# Reading the interface of a minibinder for a bacterial MxaD family protein

The starting design was a 66-residue helical minibinder, modelled with its first and third helices against a bacterial MxaD family protein. All structures and outcomes here are computational predictions, untested by experiment.

Target sequence: MAKAYYSLVLDHPADRVWSVIRPFDHYAWAGVVAETVIEDGRRGDQVGSVRRVTYRGQTLRQKLLAHSDAGRSYTYAFCGEPPFPVQHYEATIRVSPVVEMNAAFVEWWATFDCAADDRGRMIDQFERSGFAVWLGALRRFMAEADDPTVTPRPDTA

Starting binder: EEFSPEEIETARNALEDDVDTDPEEKARIAAALDRAEKGDQSFSEEVEKWMVKVLLKFLGVGVSVQ

This is the structural model for those sequences.
């Protein structure tokens, strides 16, 4: 089993950061326009819910495996075969308070199986092409949301 | 539709690690990304299709369910 992991500290309270990444309009902070539908009329924070993401005419489906508002975390997977040469892909994002600084420690990781020859490349791709990019976008989004001269992007889905 | 800086960055990183795409096609994509990073996003249909395919799967890696 392999693990890809990335983390950073955001200069914002943990509950504030959690409020941004938890809602249905989760792509607004990533700087990406995609449509998301929760299948079968389920709630998006209900374990077992399936999200269908449509991005520029292409679609993928993901399943919520765990959700905790108390823990400020959720875990998800691809519904079928991951679109990478990996198996048993599960990803988790978690927000923890840095009490001394009134800040947020954000962790994003995935666990998966793959061929030994793919391990280093897949870890690098998930960390560099995924988590690091999206957490950098979150930092920019949070900084803009606190700037009184910037009109907040609507949290619409 | 233009791609965001985040989308361009993800596509560039994915291209650097791509082992499946034909080398001539990779060179065309790299050149298109070079121009996009300077503000010129005139992508061919083939490059745009590659971009969308790659970006969709990395959206699944990093952007979460509700």
């Amino acid at each position: 089993m392999a693990k890809a992991y990335y983390s950073l500290v955001l200069d914002h309270p943990a509950d504030r950061v959690w409020s941004v990444i938890r809602p249905f309009d989760h792509y607004a902070w990533a700087g990406v326009v995609a449509e998301t539908v929760i299948e079968d009329g389920r709630r998006g924070d209900q374990v077992g819910s399936v999200r269908r993401v449509t991005y520029r005419g292409q679609t993928l489906r993901q399943k919520l495996l765990a959700h905790s508002d108390a823990g400020r975390s959720y875990t998800y997977a691809f519904c079928g075969e991951p679109p990478f040469p990996v198996q048993h892909y599960e990803a988790t994002i978690r927000v923890s308070p840095v009490v001394e600084m009134n800040a947020a420690f954000v962790e994003w990781w995935a666990t998966f199986d793959c061929a030994a020859d793919d391990r280093g490349r897949m870890i690098d791709q998930f960390e560099r092409s995924g988590f690091a990019v999206w957490l950098g976008a979150l930092r920019r989004f949070m900084a803009e949301a606190d700037d009184p001269t910037v009109t907040p992007r609507p949290d619409t889905a | 539709e233009e791609f965001s800086p985040e989308e361009i960055e993800t596509a560039r990183n994915a291209l650097e690690d791509d082992v499946d795409t034909d080398p001539e096609e990779k060179a065309r994509i790299a050149a298109a990304l070079d121009r996009a990073e300077k503000g010129d996003q005139s992508f061919s249909e083939e490059v745009e299709k590659w971009m969308v395919k790659v970006l969709l799967k990395f959206l699944g890696v990093g952007v979460s369910v509700q």

The binder's N-terminus lay beside target Arg56, and helix 1 ran along the target helix bearing Gln125, Arg128 and Ser129. The end of helix 3 sat among target aromatics, including Tyr55, Phe84 and Trp134, and the C-terminal tail continued past target Arg51. Each variant was compared with the best design at that point, called the parent sequence. All mutations were in the binder.

## 1. p.Glu1Ile/p.Glu7Ala

Binder Glu1 made a backbone hydrogen bond to target Arg56. Glu7, in helix 1, touched target Val32, hydrogen-bonded to Tyr55 and formed a salt bridge with Arg56. When both mutations were made, predicted binding went down.

Ile1 rested against Arg56, while Ala7 only grazed Val32. Losing Glu7's polar interactions was the likeliest cause, and the starting sequence was kept.

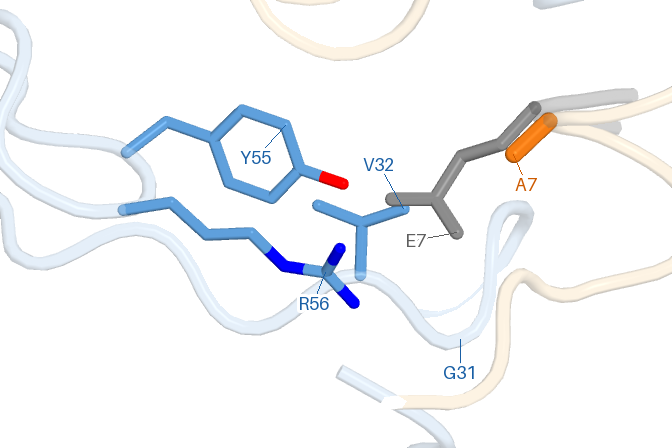
Binder p.Glu7Ala, with the old side chain gray, the new one orange, and target Gly31, Val32, Tyr55 and Arg56 blue. In every panel, a dashed line is a polar contact in that particular model; the text goes by what most predictions agree on, which may be fewer bonds.

## 2. p.Glu9Tyr/p.Val63Ile

Glu9 in helix 1 touched target Val133, and Val63 in the tail contacted target Tyr27, Trp134 and Arg51. Applied to the parent sequence, the pair was predicted to be binding-neutral and was not retained.

Tyr9 still met Val133. Ile63 kept Tyr27, lost Trp134 and moved its backbone hydrogen bond from Arg51 to target Gln62. The extra bulk apparently bought nothing overall.

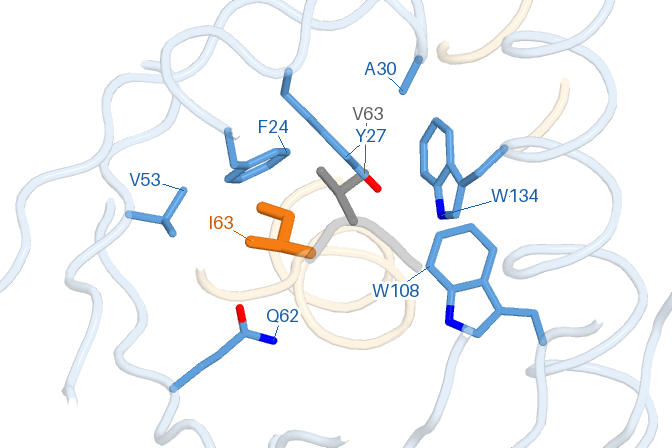
Binder p.Val63Ile near target Tyr27, Gln62 and Trp134.

## 3. p.Thr10Ala/p.Ser64Pro

Thr10 in helix 1 hydrogen-bonded to the backbone of target Ser129. Tail residue Ser64 touched target Tyr74 and made a backbone hydrogen bond to Arg51. This variant was modelled as about as effective a binder as the parent sequence, which stayed in place.

Ala10 settled against target Val133 and Trp134, while Pro64 made only glancing contacts. New nonpolar packing may have offset the lost hydrogen bonds.

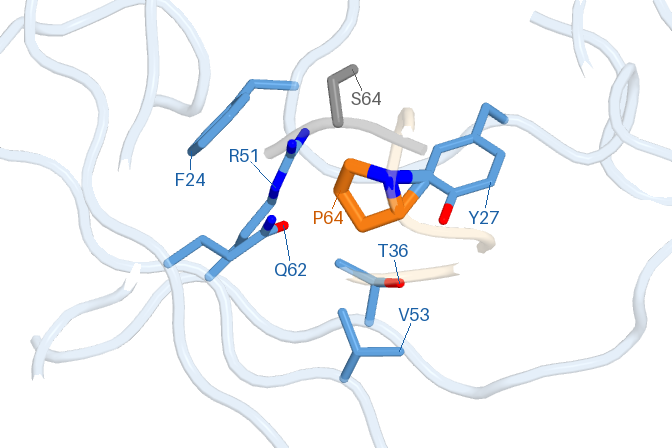
Binder p.Ser64Pro near target Tyr27 and Arg51, with the old binder laid onto the new pose.

## 4. p.Phe58Tyr/p.Ser64Ala

Phe58 in helix 3 nestled against target Phe84, Gln125 and Ser129, while binder Ser64 met target Arg51 and Tyr74. These mutations were expected to leave binding about as it was, and neither was kept.

Tyr58 preserved the ring's contacts and added a hydrogen bond to Gln125, whereas Ala64 merely brushed target Tyr27. The site seemed to have room for a hydroxyl on the ring.

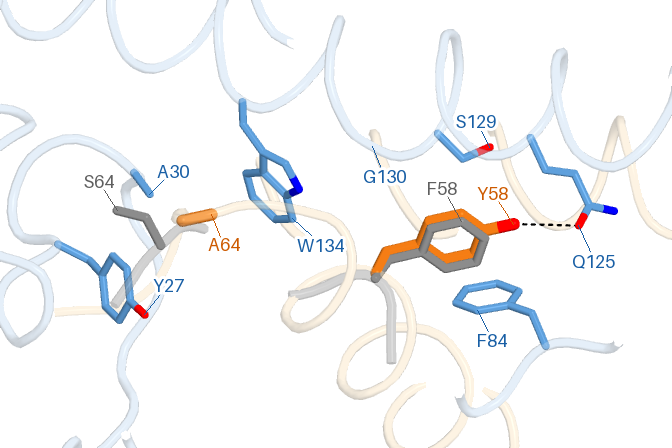
Binder p.Phe58Tyr/p.Ser64Ala with target Tyr27, Phe84, Gln125 and Ser129.

## 5. p.Glu7Asp/p.Glu16Tyr/p.Gly62Asp

Binder Glu7 and Glu16 formed salt bridges with target Arg56 and Arg128, respectively. Gly62, just past helix 3, lightly touched target Tyr76, Trp108 and Trp134. After these mutations, the binder showed a large loss in predicted affinity and was discarded.

The complex could not be modelled reliably, so the new contacts were unknown. Forcing a carboxylate among aromatic rings was plausibly costly, although disturbing the salt bridges could also have contributed.

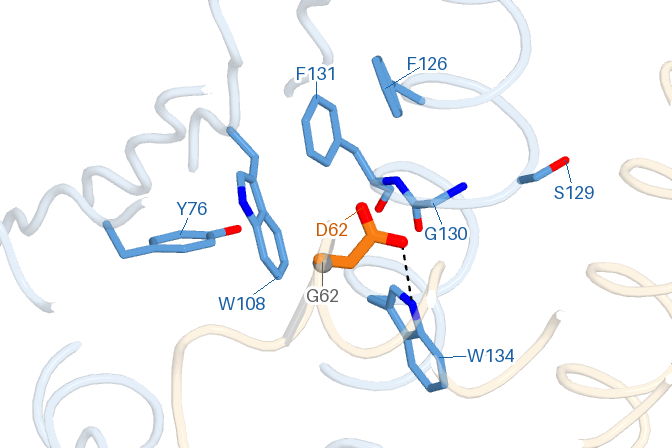
Binder p.Gly62Asp with target Tyr76, Trp108 and Trp134.

## 6. p.Asp17Asn/p.Gly60Val

Asp17 in helix 1 paired with target Arg128 but sat near the like charge of target Asp124. Gly60 in helix 3 made a backbone hydrogen bond to target Gln62. With both mutations in place, computed binding fell, so the parent sequence stood.

Asn17 traded the salt bridge for a hydrogen bond to Asp124, and Val60 pressed against target Val53, Leu60, Gln62 and Phe78. Added contacts can mean crowding where only glycine fits, though the lost bridge was another candidate.

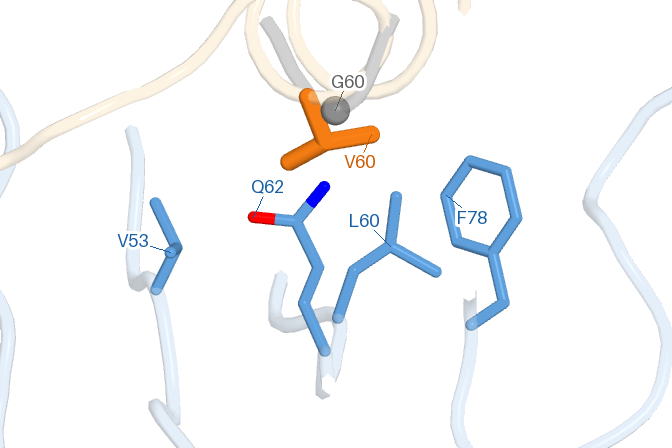
Binder p.Gly60Val among target Val53, Leu60, Gln62 and Phe78.

## 7. p.Leu56Ile/p.Ser64Asn

Leu56 in helix 3 lay across target strand residues Tyr55, Gln58, Thr59 and Leu60, and binder Ser64 met target Arg51 and Tyr74. Applied to the parent sequence, these mutations were roughly neutral for modelled binding and were left behind.

Ile56 covered the same patch, and Asn64 hydrogen-bonded to both Arg51 and Tyr74. Such bonds compete with water, which may explain the lack of benefit.

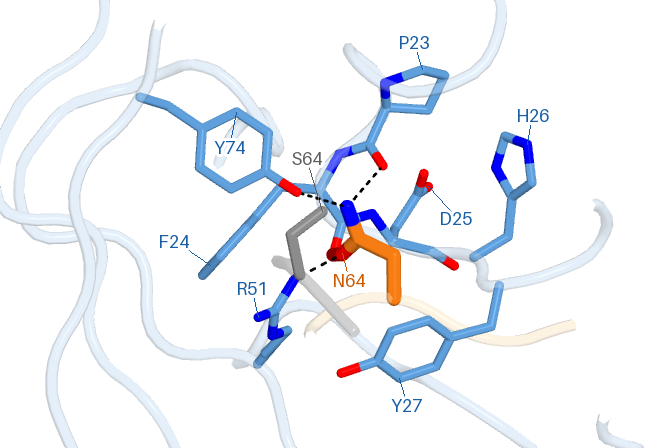
Binder p.Ser64Asn near target Arg51 and Tyr74.

## 8. p.Leu55Ile/p.Val65Ser

Leu55 in helix 3 leaned on target Tyr55, and tail residue Val65 on target Arg51. This variant was predicted to be a stronger binder, and it became the parent sequence.

Ile55 kept the tyrosine contact, while Ser65 hydrogen-bonded to Arg51 and reached target Phe24. A small polar side chain may have suited the arginine's surroundings better, but the isoleucine could equally have helped.

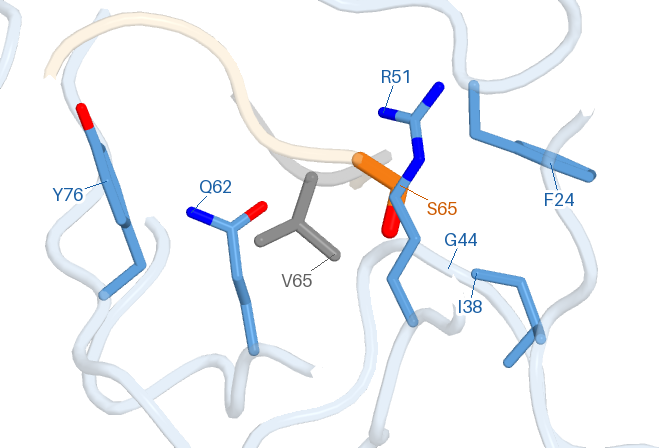
Binder p.Val65Ser beside target Phe24 and Arg51.

## 9. p.Arg12Lys/p.Leu56Ile

Arg12 in helix 1 had no lasting contact with the target, while binder Leu56 covered target Tyr55 and Gln58 through Leu60. The pair was expected to improve binding and was carried forward.

Lys12 likewise found no steady partner, and Ile56 touched the same residues as before. Binder Asp17 gained packing against target Asp124, but the contacts did not really explain the result, particularly as p.Leu56Ile had also appeared in the neutral variant 7.

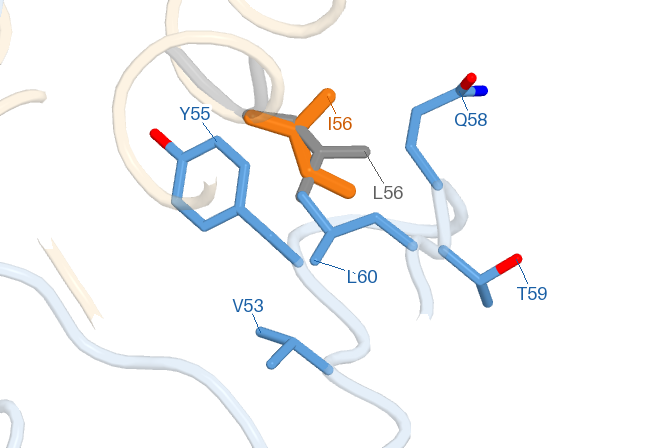
Binder p.Leu56Ile against target Tyr55, Gln58, Thr59 and Leu60.

## 10. p.Glu1Asp/p.Ile55Glu

Binder Glu1 held target Arg56 through its backbone, and binder Ile55 rested on target Tyr55. After these mutations, the binder showed lower computed affinity than the parent sequence and was dropped.

Both new residues kept those partners. I would suspect chemistry: glutamate put a charge against an aromatic ring that had had a hydrophobic neighbor. A contribution from Asp1 could not be excluded.

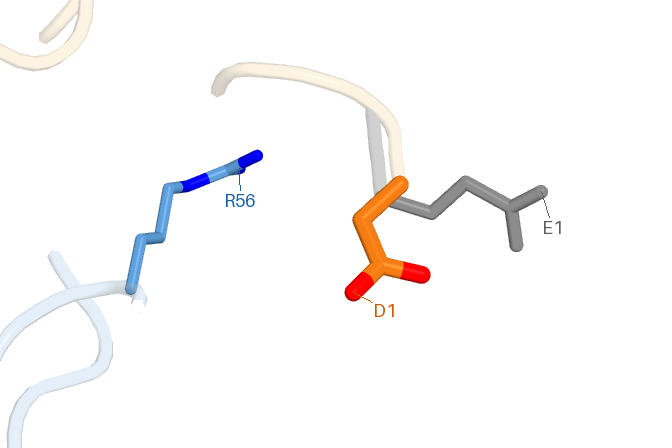
Binder p.Glu1Asp beside target Arg56.

## 11. p.Val63Gly/p.Ser64Gly

In the tail, Val63 touched target Tyr27, and both it and Ser64 made backbone hydrogen bonds to target Arg51. When both became glycine, predicted binding went up, giving a new parent sequence.

The glycines kept the Arg51 bonds, although position 63 lost its Tyr27 contact. Glycine allows backbone angles that other residues resist, so the tail may have followed the target surface with less strain.

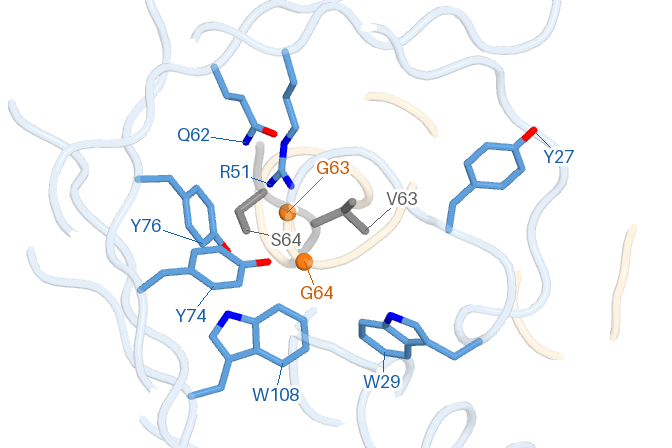
Binder p.Val63Gly/p.Ser64Gly near target Tyr27, Arg51 and Tyr74.

## 12. p.Phe58Ser/p.Gly60Leu

In helix 3, Phe58 lay against target Phe84, Gln125 and Ser129, and Gly60 bonded through its backbone to target Gln62. Applied to the parent sequence, this pair strongly disfavored modelled binding and was rejected.

Ser58 hydrogen-bonded to target Trp134 and the Ser129 backbone but lost Phe84 and Gln125. The new leucine met target Val53, Leu60 and Phe78, while binder Leu59 lost target Tyr55. Emptying one site while crowding another probably spoiled the helix's fit.

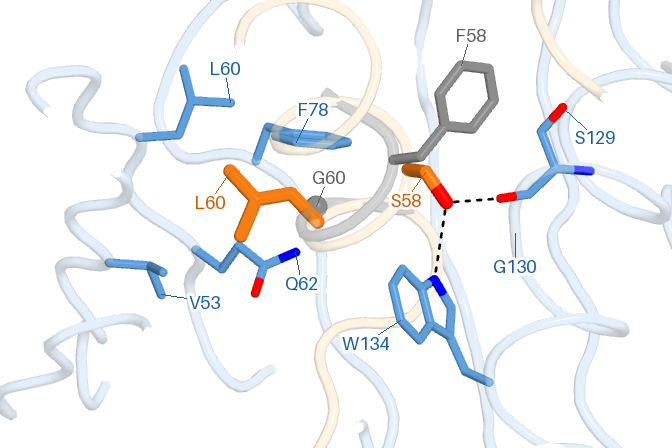
Binder p.Phe58Ser/p.Gly60Leu with target Val53, Leu60, Phe78, Ser129 and Trp134.

## 13. p.Asn13His/p.Gly60Gln/p.Ser65Glu

Asn13 in helix 1 contacted target Arg128 and Ser129, binder Gly60 bonded to target Gln62, and binder Ser65 now lay against target Tyr27. This variant was predicted to be a far weaker binder than the parent sequence and went no further.

His13 preserved the old contacts, Gln60 pushed against target Leu60, Phe78 and Pro83, and Glu65 met target Trp29. Crowding at binder position 60 was again a plausible cause, perhaps compounded by the new charge in the tail.

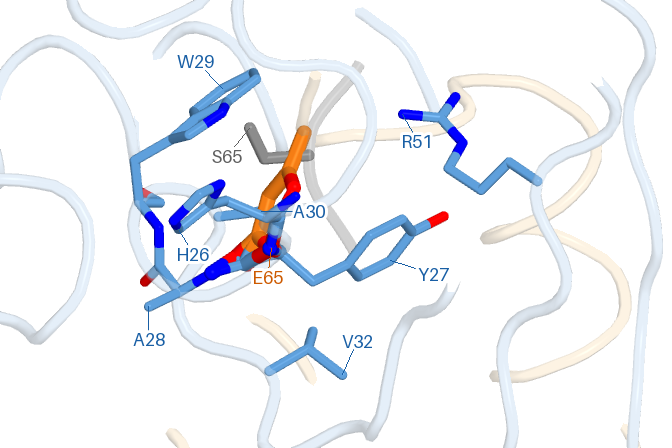
Binder p.Ser65Glu near target Tyr27, Trp29 and Arg51.

## 14. p.Thr10Val/p.Asp17Leu/p.Lys57Ala

Binder Thr10 hydrogen-bonded to target Ser129, and binder Asp17 sat by target Asp124 and Arg128. Lys57 in helix 3 touched target Pro83 and Phe84. Together, the mutations were expected to improve binding, and all were adopted.

Val10 packed against target Val133 and Trp134, Leu17 lay on target Asp124 and Gln125, and Ala57 kept the lysine's partners. Binder Phe58 also reached target Phe126. Better nonpolar packing and relief of charge repulsion probably outweighed the lost hydrogen bond and Arg128 salt bridge.

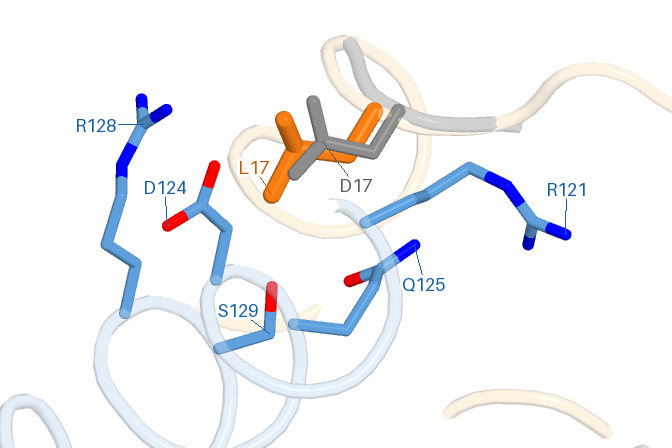
Binder p.Asp17Leu beside target Asp124, Gln125 and Arg128.

## 15. p.Leu17Asn/p.Ile56Val/p.Ser65Val

Binder Leu17 touched target Asp124 and Gln125, Ile56 covered the strand patch around target Thr59, and Ser65 made a backbone hydrogen bond to target Arg51. After these mutations, the binder showed a loss in predicted affinity, so the parent sequence remained.

Asn17 hydrogen-bonded to Asp124, the shorter Val56 no longer reached Thr59, and Val65 only skimmed target Arg51 and Tyr74. Several small losses of fit may have added up.

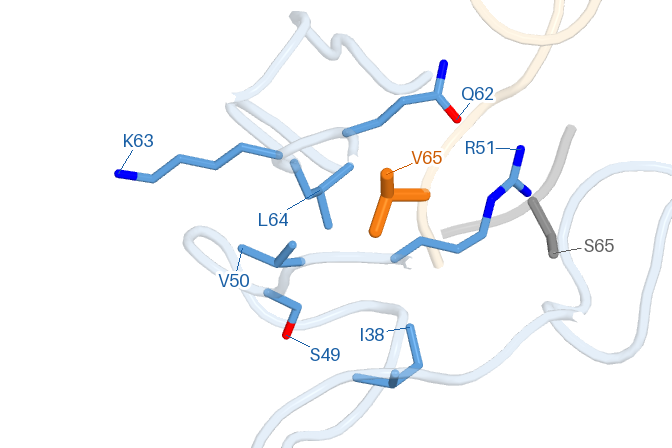
Binder p.Ser65Val near target Ile38, Arg51 and Gln62, with the old binder laid onto the new pose.

## 16. p.Leu17Glu/p.Ile56Phe

Binder Leu17 rested on target Asp124 and Gln125, and binder Ile56 on target Tyr55 and Gln58 through Leu60. When these two were replaced, computed binding went down, and the variant was set aside.

Glu17 restored the salt bridge to target Arg128 but brought negative charge back beside Asp124, and binder Ala14 lost its backbone bond to Gln125. Phe56 kept the same partners. Renewed repulsion, the ring's bulk or both could have been responsible.

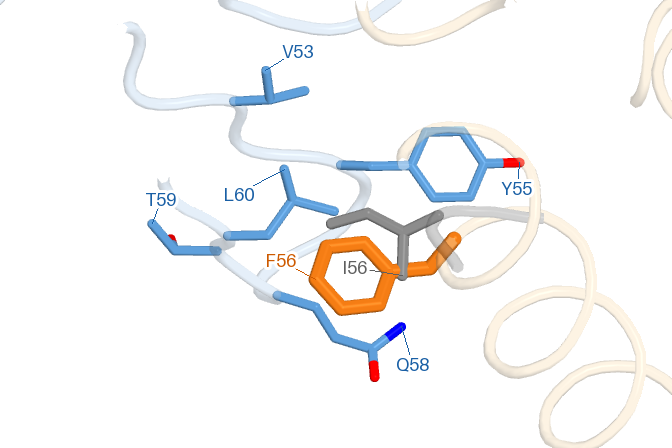
Binder p.Ile56Phe against target Tyr55, Gln58, Thr59 and Leu60.

## 17. p.Glu6Ser/p.Gln66Val

Glu6 in helix 1 touched target Gly31 and Ala137 and formed a salt bridge with Arg140. The binder's terminal Gln66 lay on target Tyr74. Applied to the parent sequence, the pair was predicted to be about neutral for binding and was not adopted.

Ser6 hydrogen-bonded to Arg140, and Val66 moved onto target Phe24 and Arg51. The replacement contacts apparently made up for those lost.

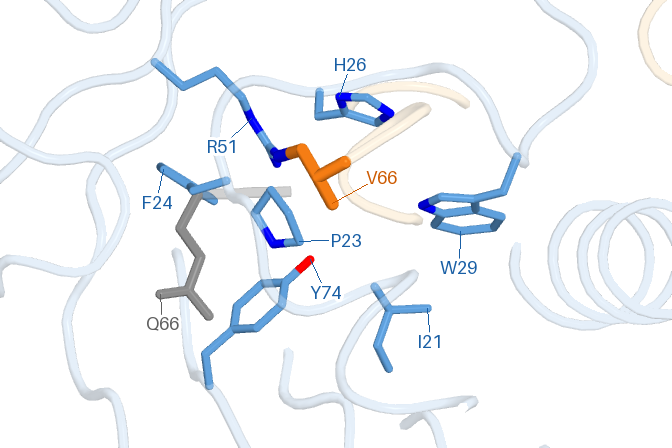
Binder p.Gln66Val near target Phe24, Arg51 and Tyr74, with the old binder laid onto the new pose.

## What this target wants from a binder

The best design was variant 14, predicted to bind far better than the start. It carried p.Thr10Val/p.Arg12Lys/p.Asp17Leu/p.Leu55Ile/p.Leu56Ile/p.Lys57Ala/p.Val63Gly/p.Ser64Gly/p.Val65Ser.

Final binder: EEFSPEEIEVAKNALELDVDTDPEEKARIAAALDRAEKGDQSFSEEVEKWMVKVIIAFLGVGGGSQ

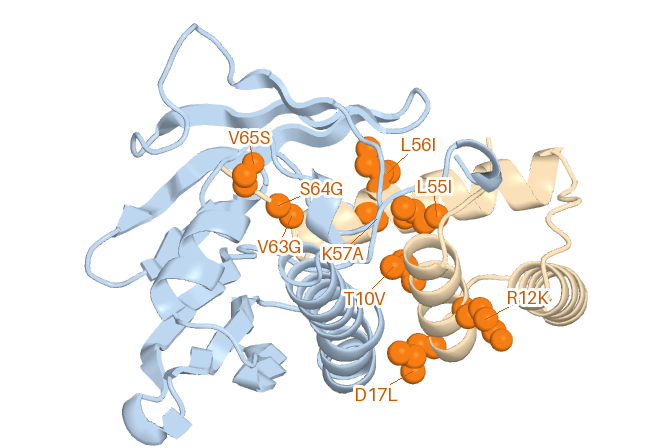
The final complex, with the target pale blue, the binder pale orange and side chains that differ from the start as orange spheres.

The predictions favored a hydrophobic end to helix 3: isoleucines at binder positions 55 and 56 against target Tyr55, an aromatic ring at 58 against target Phe84, and glycine at 60. Alanine sufficed at 57. Binder Leu59 and Val61 also sat among the target's aromatics, but were never varied.

Along helix 1, they favored nonpolar residues at 10 and 17, with Glu7 and Glu16 retained opposite target Arg56 and Arg128. In the tail, whose contacts shifted between models, they favored glycines at 63 and 64 and serine at 65, with the backbone bonding to target Arg51.

The changes to avoid, on these predictions, were larger residues at binder position 60, shortening Glu7, removing the ring at 58, asparagine at 17, and acidic residues at 17, 55, 62 or 65. Every variant combined mutations, so each of these preferences is an inference. The most consistent was for Gly60, since every variant that replaced it was predicted to bind more weakly despite gaining contacts there.